# Design review: an antibody Fv against a molybdopterin synthase sulfur carrier subunit

The target is the molybdopterin synthase sulfur carrier subunit from Planctomycetota; the sequence may be one domain of it.

Target sequence: MQDNAMQIDPTPLARGNATLRISLFAGMADLAGCRAVEIEWAGGSVALLRSSLAAALPAIEPLLGRSAVAVGGVYATNEATVPCDAEVAIIPPVSGG

Starting design, an antibody Fv with VH and VL each numbered sequentially: VH: QVQLQQSGPELEKPGASVKISCKASGYDITDEPMNWVKQSHGKSLEWIGLIILGYDIISYNQKFRGKATLTVDKSSSTAYMDLLSLTSEDSAVYFCARRDLDDMEYDYWGSGTPVTVSS VL: DIELTQSPAIMSASPGEKVTMTCSASSSSDIVHWYQQKSGTSPKRWIYDVSNLASGVPGRFSGSGSGNSYSLTISSVEAEDDATYYCQQIKNGKATFGSGTKVEIK

The two are predicted to dock like this:
């Protein structure tokens, strides 16, 4: 289980932009055409992450809602927090008819 | 062994429609993206679109929206492409091709279906 | 939109010569594939994920590159290598094929 690796910065306006690297697998990677994507991320919910990804990569939107999000190697709910330094993966459902 | 068997050559008049088939064997057609590719005489390859039946996903190259319609009949393991309102610019060889989800490559191709639209 | 420009469009080579062709992408990519197409046939997978040879592809073929520039090299061409070679990538759901390099063996 991964802890939130946040360090409280007493001057948050002094921080630069954070870049979140998101791993994509199987049908998600296929739709995106890449195995990882980087987005600017200041923190937020898994739900916000999904909408940010859909905006950056519209082609993956049809599968995003059915895909699991792992934060720090642990599946997360849409309400869970994704820190700006998280390890994130998007895992689509098994393809089947 | 995976095979993609395409329907034979088509000769059509302008304004007609044609339905091209691609029968898949050796795997479950719902498991991998089925793609269609156009090759005009002596020219490069143009991606038309894909269907991933297992995800209920159909995606088109914008250039071919309204021109091509992709379907799959799971019971016959056959993918179809309908080409509508044919013009001479639609004269080409059309390939079906499976895209492997893991490597994202087109690992198996059909033999191609020539379509000729004559005035 | 993504464009894949291949150079040269056409080349001639004698058996035993080394040939190299390039694929320039307008958008950076991690994943580029190559296909071989002989006249009158369908394309065949040849090199996948930049540098991996498909099953049955002779060891004289190699692929390399990163970012916006990729190459396919044949270390010592043979008569059966007479074909057109296409690079290809997928980005944001769209597959794009390169313009092709036709290799003619004398």
């Amino acid at each position: 289980m991964q802890d939130n690796a946040m360090q409280i910065d007493p001057t948050p306006l002094a921080r630069g932009n954070a870049t979140l690297r998101i791993s994509l697998f199987a049908g998600m990677a296929d739709l995106a055409g890449c195995r990882a994507v980087e987005i600017e991320w200041a923190g937020g919910s898994v739900a916000l992450l999904r909408s940010s990804l859909a905006a950056a990569l519209p082609a993956i939107e049809p599968l995003l809602g059915r895909s699991a999000v792992a934060v720090g190697g642990v599946y997360a709910t849409n309400e869970a927090t994704v820190p700006c330094d998280a390890e994130v993966a998007i895992i689509p459902p098994v393809s089947g008819g | 062994q995976v095979q993609l068997q395409q329907s034979g050559p088509e000769l059509e008049k302008p304004g007609a429609s044609v339905k091209i088939s691609c029968k898949a064997s050796g795997y479950d057609i719902t498991d991998e993206p089925m793609n269609w590719v156009k090759q005009s005489h002596g020219k490069s390859l143009e991606w038309i679109g894909l269907i991933i039946l297992g995800y209920d996903i159909i995606s088109y190259n914008q250039k071919f929206r309204g021109k091509a319609t992709l379907t799959v009949d799971k019971s016959s393991s056959t993918a179809y492409m309908d080409l509508l309102s044919l013009t001479s610019e639609d004269s080409a060889v059309y390939f079906c091709a499976r895209r492997d989800l893991d490597d994202m490559e087109y690992d198996y191709w059909g033999s191609g279906t020539p379509v000729t639209v004559s005035s | 939109d993504i464009e894949l420009t291949q150079s040269p469009a056409i080349m001639s080579a004698s058996p035993g010569e080394k040939v190299t062709m390039t694929c320039s992408a307008s958008s950076s990519s991690d994943i580029v594939h190559w296909y071989q197409q002989k006249s009158g046939t369908s394309p065949k997978r040849w090199i996948y994920d930049v540098s991996n040879l498909a099953s049955g592809v002779p060891g004289r073929f190699s692929g390399s590159g990163s970012g916006n520039s990729y190459s396919l090299t044949i270390s010592s061409v043979e008569a059966e290598d007479d074909a057109t070679y296409y690079c290809q990538q997928i980005k944001n759901g769209k597959a794009t094929f390169g313009s092709g390099t036709k290799v003619e063996i004398k």

All structures and mutation effects described here were computed, the effects from interface scores, and none was measured by experiment.

## 1. VL I31→L + VL G93→L

It seems that the VL I31→L + VL G93→L variant binds the target far more strongly than the starting design, as predicted. In the starting design, VL I31 in CDR-L1 packed on target C34 and R35. VL L31 kept those contacts and added target A29 and G33. In CDR-L3, VL G93 had only a backbone-backbone hydrogen bond with target L31. VL L93 kept that bond and also packed on target L31, A59 and I60. The added nonpolar side chain at VL 93 probably helped by covering a greasy patch, but the binder also shifted and the two mutations were not separated. Both were carried into the working design.

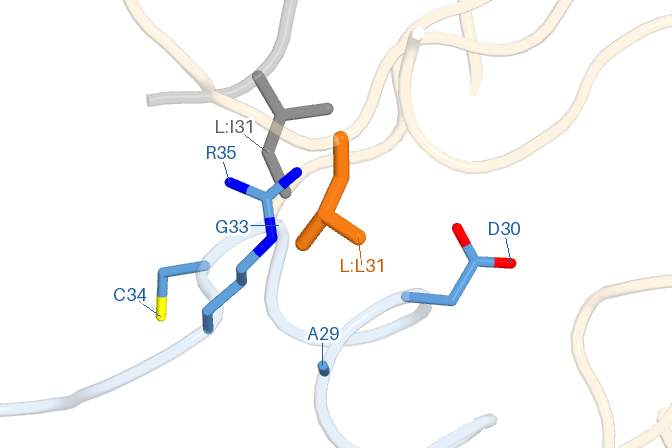
VL I31→L in close-up, with the old side chain in gray, the new one in orange and target A29, D30, G33, C34 and R35 in blue. Only one of the repeated predictions is pictured each time, with dashes for its possible hydrogen bonds; the text follows the consensus of the predictions, so the two can differ.

## 2. VH I57→F + VH M104→A

VH I57→F + VH M104→A was predicted to weaken binding to the target by a large margin. In the working design, VH I57 in CDR-H2 packed on target P62 and L63, while VH M104 in CDR-H3 packed on target A26 and D30. The variant gave no reliable bound pose, so its new contacts cannot be described. One mutation enlarged a side chain and the other cut one back to a methyl group; either change of size may have upset the packing. The working design stayed as it was.

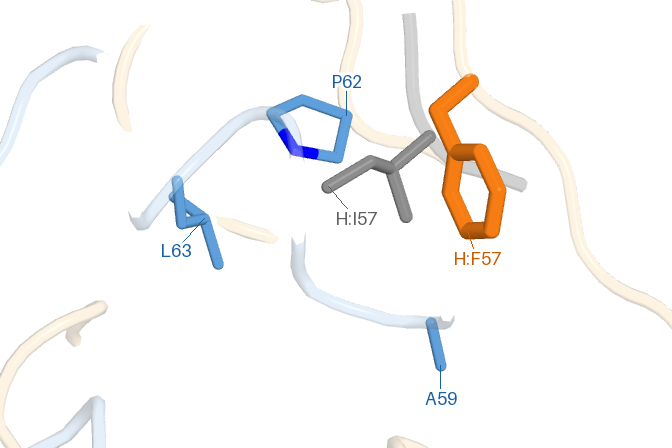
VH I57→F laid onto the earlier design's pose, with target A59, P62 and L63.

## 3. VH D31→N + VH D102→T

VH D31→N + VH D102→T, compared with the working design, was predicted to reduce affinity for the target greatly. VH D31 in CDR-H1 had only grazed target S95, and VH N31 only grazed target P62. VH D102 in CDR-H3 had lightly brushed the target's A26–G27 and P92–S95 loops. VH T102 made firmer contacts, packing on target P93 and forming a backbone-backbone hydrogen bond with S95.

Those gains came with a shifted pose. VH Y55 lost its packing on target L63 and R66 and picked up E61 instead, and VL S29 lost its hydrogen bond to the backbone of G33. The loss of these contacts elsewhere may explain the result. Neither mutation was kept.

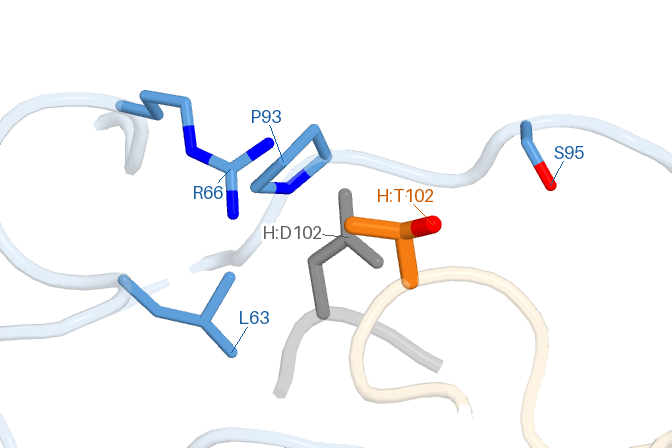
VH D102→T, with the old binder laid onto the new pose, near target L63, R66, P93 and S95.

## 4. VH L50→M + VL D49→N

The VH L50→M + VL D49→N variant was predicted to bind the target much worse. VH L50 in CDR-H2 came only lightly near target L31. VL D49 in CDR-L2 did more, forming a salt bridge with target R35. Asparagine is similar in size to aspartate but uncharged, so it could not replace that salt bridge, which is a likely part of the loss. No dependable pose was found for the variant, and the methionine's share is unknown. The working design was unchanged.

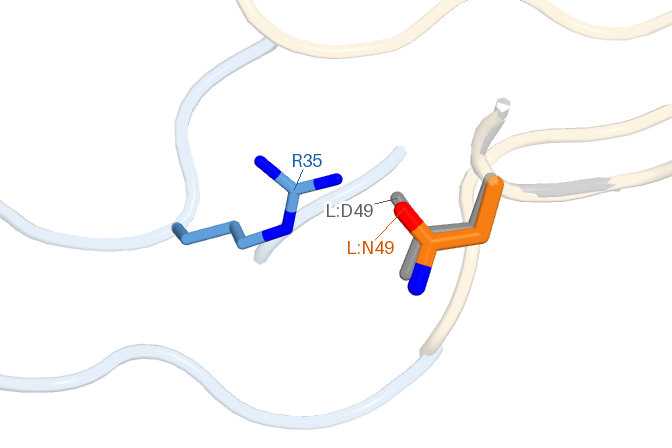
VL D49→N laid onto the earlier design's pose, with target R35.

## 5. VH L50→I

Re: VH L50→I on this binder — it was predicted to bind the target far more loosely. This mutation tested VH position 50 by itself. Leucine and isoleucine are both nonpolar and equal in size, differing only in where the side chain branches, and VH L50 had only light contact with target L31. Even so, the model no longer placed the binder with confidence. The contacts do not explain so large an effect; the position may be sensitive to side-chain shape. VH L50 was retained.

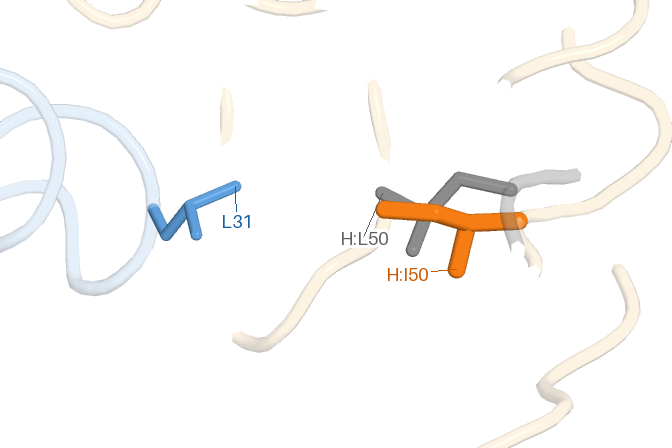
VH L50→I laid onto the earlier design's pose, with target L31.

## 6. VL D49→P

It seems that the VL D49→P variant binds the target far less strongly than the working design, according to the prediction. Here the CDR-L2 position that formed the salt bridge with target R35 was changed alone. Proline has no charge and no polar side-chain group, so it could not keep that interaction, which probably accounts for at least part of the loss. The variant had no trustworthy pose from which to read new contacts. The working design kept VL D49.

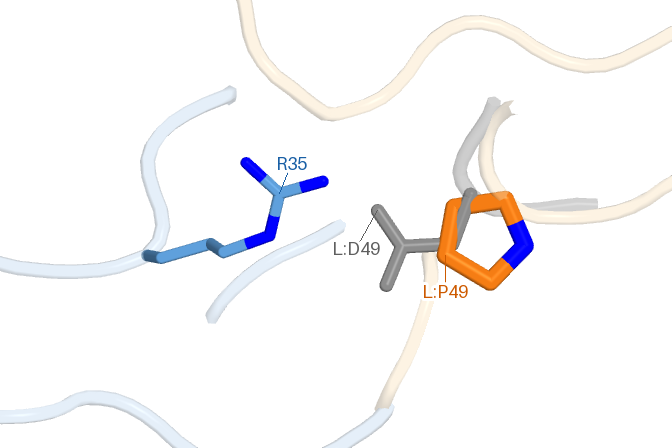
VL D49→P laid onto the earlier design's pose, with target R35.

## 7. VH D102→T + VL I90→K

VH D102→T + VL I90→K was predicted to weaken binding to the target strongly. VH D102 was still only skimming the target's A26–G27 and P92–S95 loops. VL I90 in CDR-L3 was more engaged, packing on target D30 and L31. Lysine's positive charge might have suited target D30, but it also replaced a nonpolar side chain beside target L31, a plausible cost. The variant's binding pose was too uncertain to show which effect mattered, and VH T102 changed at the same time. Neither mutation was adopted.

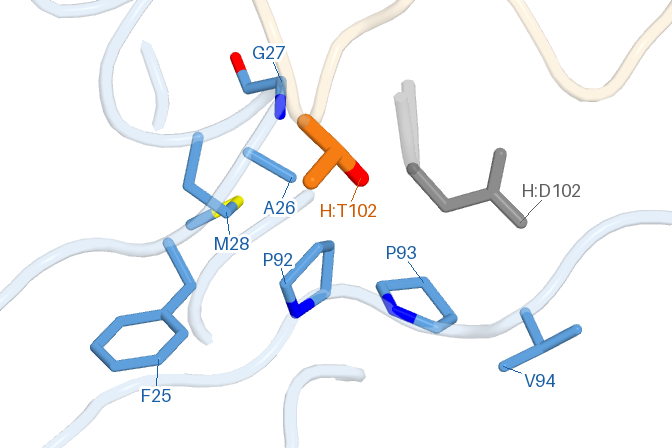
VH D102→T laid onto the earlier design's pose, with target F25, A26, G27, M28, P92, P93 and V94.

## 8. VH Y55→M + VL L31→R

VH Y55→M + VL L31→R, compared with the working design, was predicted to reduce affinity for the target by a wide margin. VH Y55 in CDR-H2 packed on target P62, L63 and R66. VL L31 packed on target A29, G33, C34 and R35. Methionine is nonpolar but lacks tyrosine's aromatic ring, while arginine put a positive charge near the target's own positively charged R35. That likely repulsion is one possible reason for the loss, though the pair was not separated and the model could not settle on a pose. The working design remained in place.

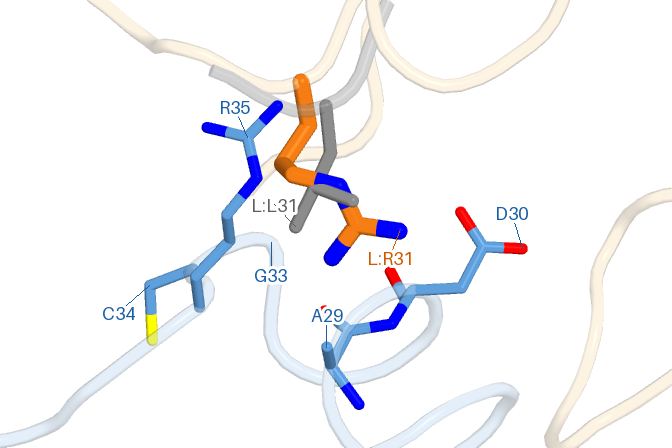
VL L31→R laid onto the earlier design's pose, with target A29, D30, G33, C34 and R35.

## 9. VL D49→S

The VL D49→S variant was predicted to bind the target much worse. Serine is polar, like the aspartate it replaced, but smaller and uncharged. It therefore could not form the salt bridge that VL D49 made with target R35. The outcome fits a need for negative charge here, rather than for polarity alone. Again no firm pose emerged, so any substitute contacts are unknown. VL D49 stayed in the working design.

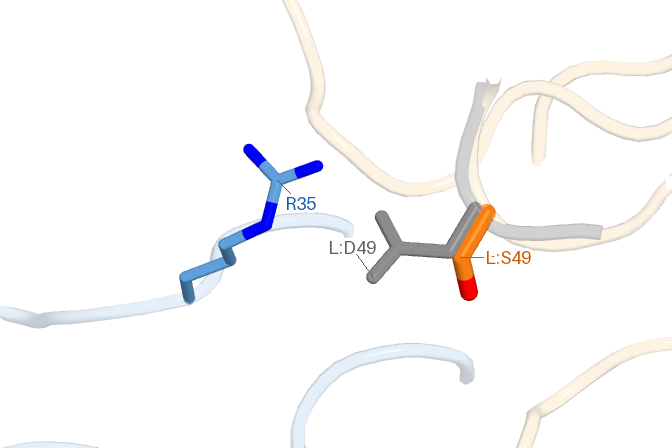
VL D49→S laid onto the earlier design's pose, with target R35.

## 10. VL V50→L + VL L93→V

Re: VL V50→L + VL L93→V on this binder — the pair was predicted to bind the target far more loosely. VL V50 in CDR-L2 had barely met target R35, and VL L50 had no steady target contact. VL V93 kept the backbone-backbone hydrogen bond with target L31 and the packing on L31 and A59, but lost I60, as might be expected of a shorter side chain.

The pose also moved. VH Y55 gained packing on target G27 and hydrogen bonds involving R66 and P93, but lost its packing on R66. VH L101 lost its backbone-backbone hydrogen bond with target G27 and its packing on L63. The mutations' separate effects are unknown, and neither was carried forward.

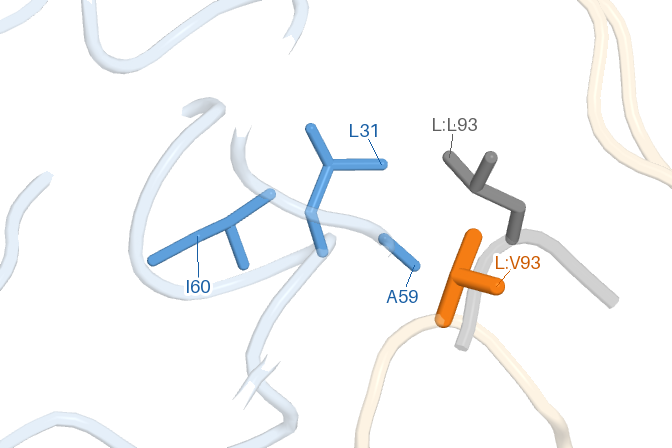
VL L93→V, with target L31, A59 and I60.

## 11. VH Y106→R

It seems that the VH Y106→R variant binds the target more strongly than the working design, by prediction. VH position 106 lies in CDR-H3, but neither the tyrosine nor the arginine had a steady target contact. The visible changes were in VL D30, which lost a salt bridge with target R35 while gaining packing on C34 and a side-chain hydrogen bond to the backbone of R35. These contacts do not clearly explain the improvement; any benefit from VH R106 would have to be indirect. The mutation joined the working design.

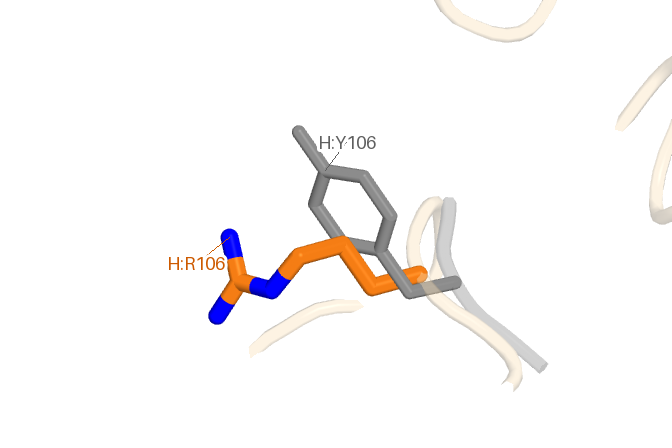
VH Y106→R, with no target residue close enough to be drawn.

## 12. VH Y55→E

VH Y55→E was predicted to weaken binding to the target. In the updated working design, VH Y55 packed on target L63 and R66. VH E55 had no steady target contact, even though its negative charge might have been drawn to R66. Neighboring VH G54 also lost its backbone hydrogen bond to R66, while VL L31 gained packing on target R35. The loss of a large aromatic side chain beside L63 probably outweighed any attraction between charges. VH Y55 was kept.

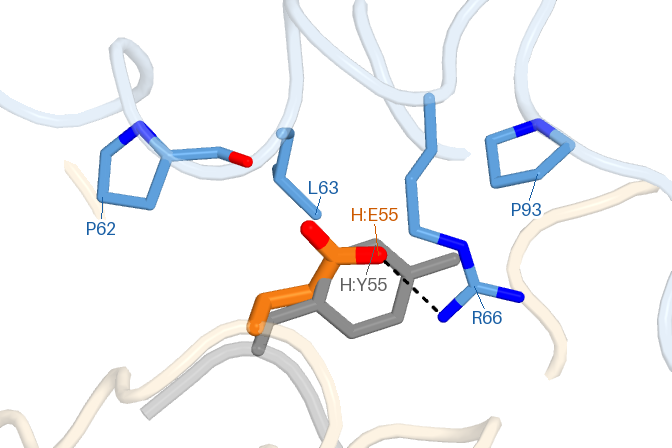
VH Y55→E, with target P62, L63, R66 and P93.

## 13. VH D31→E + VH Y55→I

VH D31→E + VH Y55→I, compared with the working design, was predicted to reduce affinity for the target severely. VH D31 now had no steady target contact, and glutamate would keep its negative charge on a longer side chain. VH Y55 still packed on target L63 and R66. Isoleucine is nonpolar but smaller than tyrosine and not aromatic, so it may not have filled the same space. With no confident placement of the variant and two simultaneous mutations, this remains tentative. Both original residues stayed.

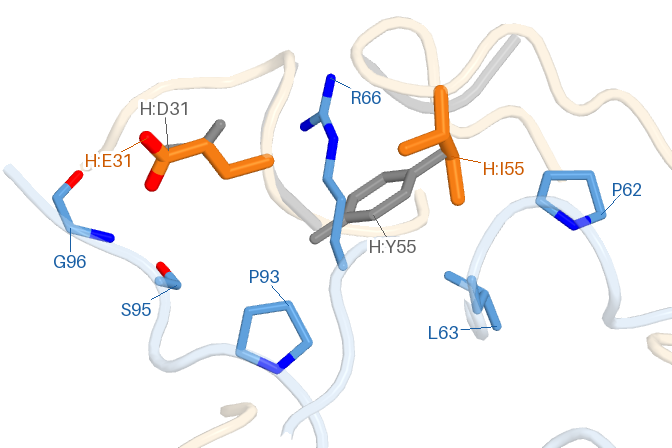
VH Y55→I and VH D31→E laid onto the earlier design's pose, with target P62, L63, R66, P93, S95 and G96.

## 14. VL D49→N + VL V50→L

The VL D49→N + VL V50→L variant was predicted to bind the target much worse. VL N49 only skimmed target R35, where VL D49 had formed a salt bridge. VL L50 had no steady target contact, replacing the slight touch of VL V50 on R35. VL D30 formed a salt bridge with R35, but lost its packing on C34 and its hydrogen bonds to R35. That new salt bridge apparently did not make up for losing the charge at VL 49, although VL V50→L may also have contributed. The working design was left alone.

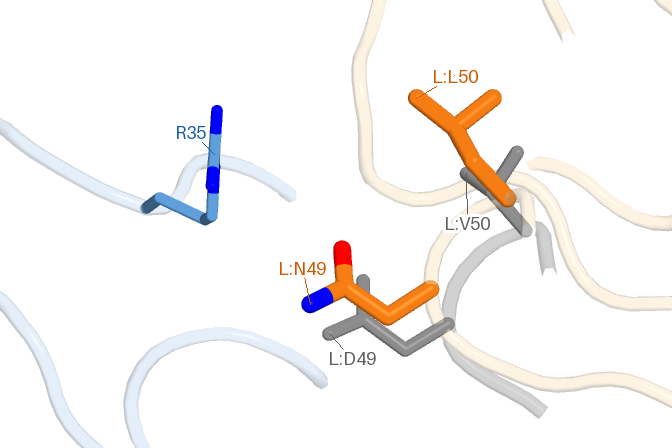
VL D49→N and VL V50→L, with target R35.

## 15. VH E32→Q + VH G54→A

Re: VH E32→Q + VH G54→A on this binder — the pair was predicted to bind the target about as tightly as the working design. VH E32 in CDR-H1 had a hydrogen bond to target S95, which VH Q32 did not keep. VH A54 preserved the backbone hydrogen bond to target R66, and VL H33 lost its packing on D30. The E32 contact may therefore add little, though a small benefit from VH A54 could have hidden a small cost. With no clear gain, neither mutation was carried forward.

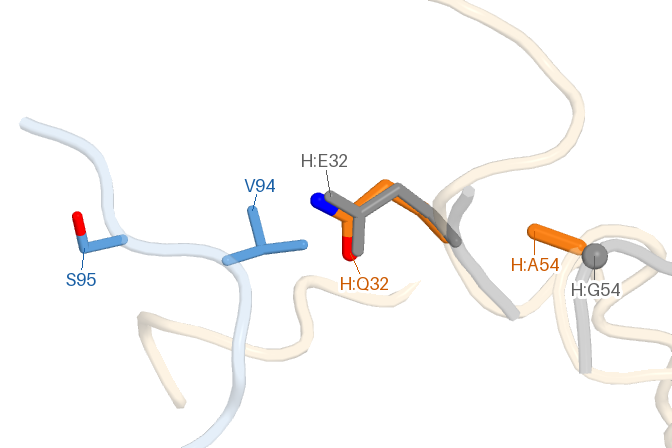
VH G54→A and VH E32→Q, with target V94 and S95.

## 16. VH D102→S + VH M104→L

It seems that the VH D102→S + VH M104→L variant binds the target more strongly than the working design, as modelled. VH S102 still only grazed the target's A26 and P92–P93 loops and S95. VH L104 preserved the packing of VH M104 on target A26 and D30, suggesting that a nonpolar side chain of this size suits the site. VL L31 gained packing on target D30 and R35 but lost G33 and C34, and VL H33 lost its packing on D30. The contacts do not show which mutation helped. Both were carried forward.

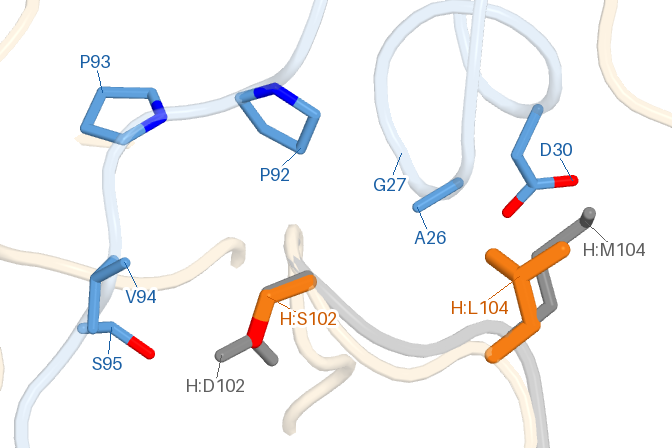
VH D102→S and VH M104→L, with target A26, G27, D30, P92, P93, V94 and S95.

## The overall best design

The best design overall was the last one, combining VL I31→L, VL G93→L, VH Y106→R, VH D102→S and VH M104→L. It was predicted to bind far better than the starting design.

Final design, VH and VL: VH: QVQLQQSGPELEKPGASVKISCKASGYDITDEPMNWVKQSHGKSLEWIGLIILGYDIISYNQKFRGKATLTVDKSSSTAYMDLLSLTSEDSAVYFCARRDLSDLERDYWGSGTPVTVSS VL: DIELTQSPAIMSASPGEKVTMTCSASSSSDLVHWYQQKSGTSPKRWIYDVSNLASGVPGRFSGSGSGNSYSLTISSVEAEDDATYYCQQIKNLKATFGSGTKVEIK

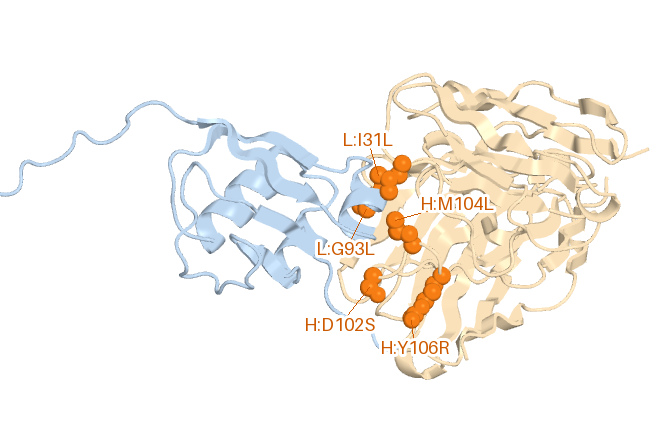
The whole final complex, with the target in pale blue, the binder in pale orange and the side chains that differ from the start as orange spheres.

## What this target wants from a binder

The predictions favor an acid at VL 49, facing target R35. Proline and serine each brought a large loss on their own, and asparagine did so in two pairs. Neutral replacements are best avoided.

They also favor an aromatic side chain at VH 55, against target L63 and R66. Glutamate alone was worse; methionine and isoleucine appeared only in pairs that lost heavily.

Leucines at VL 31 and VL 93 suit the surface formed by target A29, L31, A59, I60 and the nonpolar part of R35. Their individual contributions are unresolved. Arginine at VL 31 and valine at VL 93 each belonged to a losing pair, as did lysine at nearby VL 90.

In CDR-H3, leucine at VH 104 kept the packing on target A26 and D30, whereas alanine was part of a losing pair. Serine at VH 102 came with an improvement and threonine with two large losses, always alongside another mutation. Arginine at VH 106 helped by itself, for reasons the contacts leave open.

VH L50 is best left alone: even isoleucine was costly there. VH 32 and 54 looked more forgiving, at least when changed together. The salt bridge between VH R99 and target D30 was never tested by mutation, so keeping it is the cautious choice.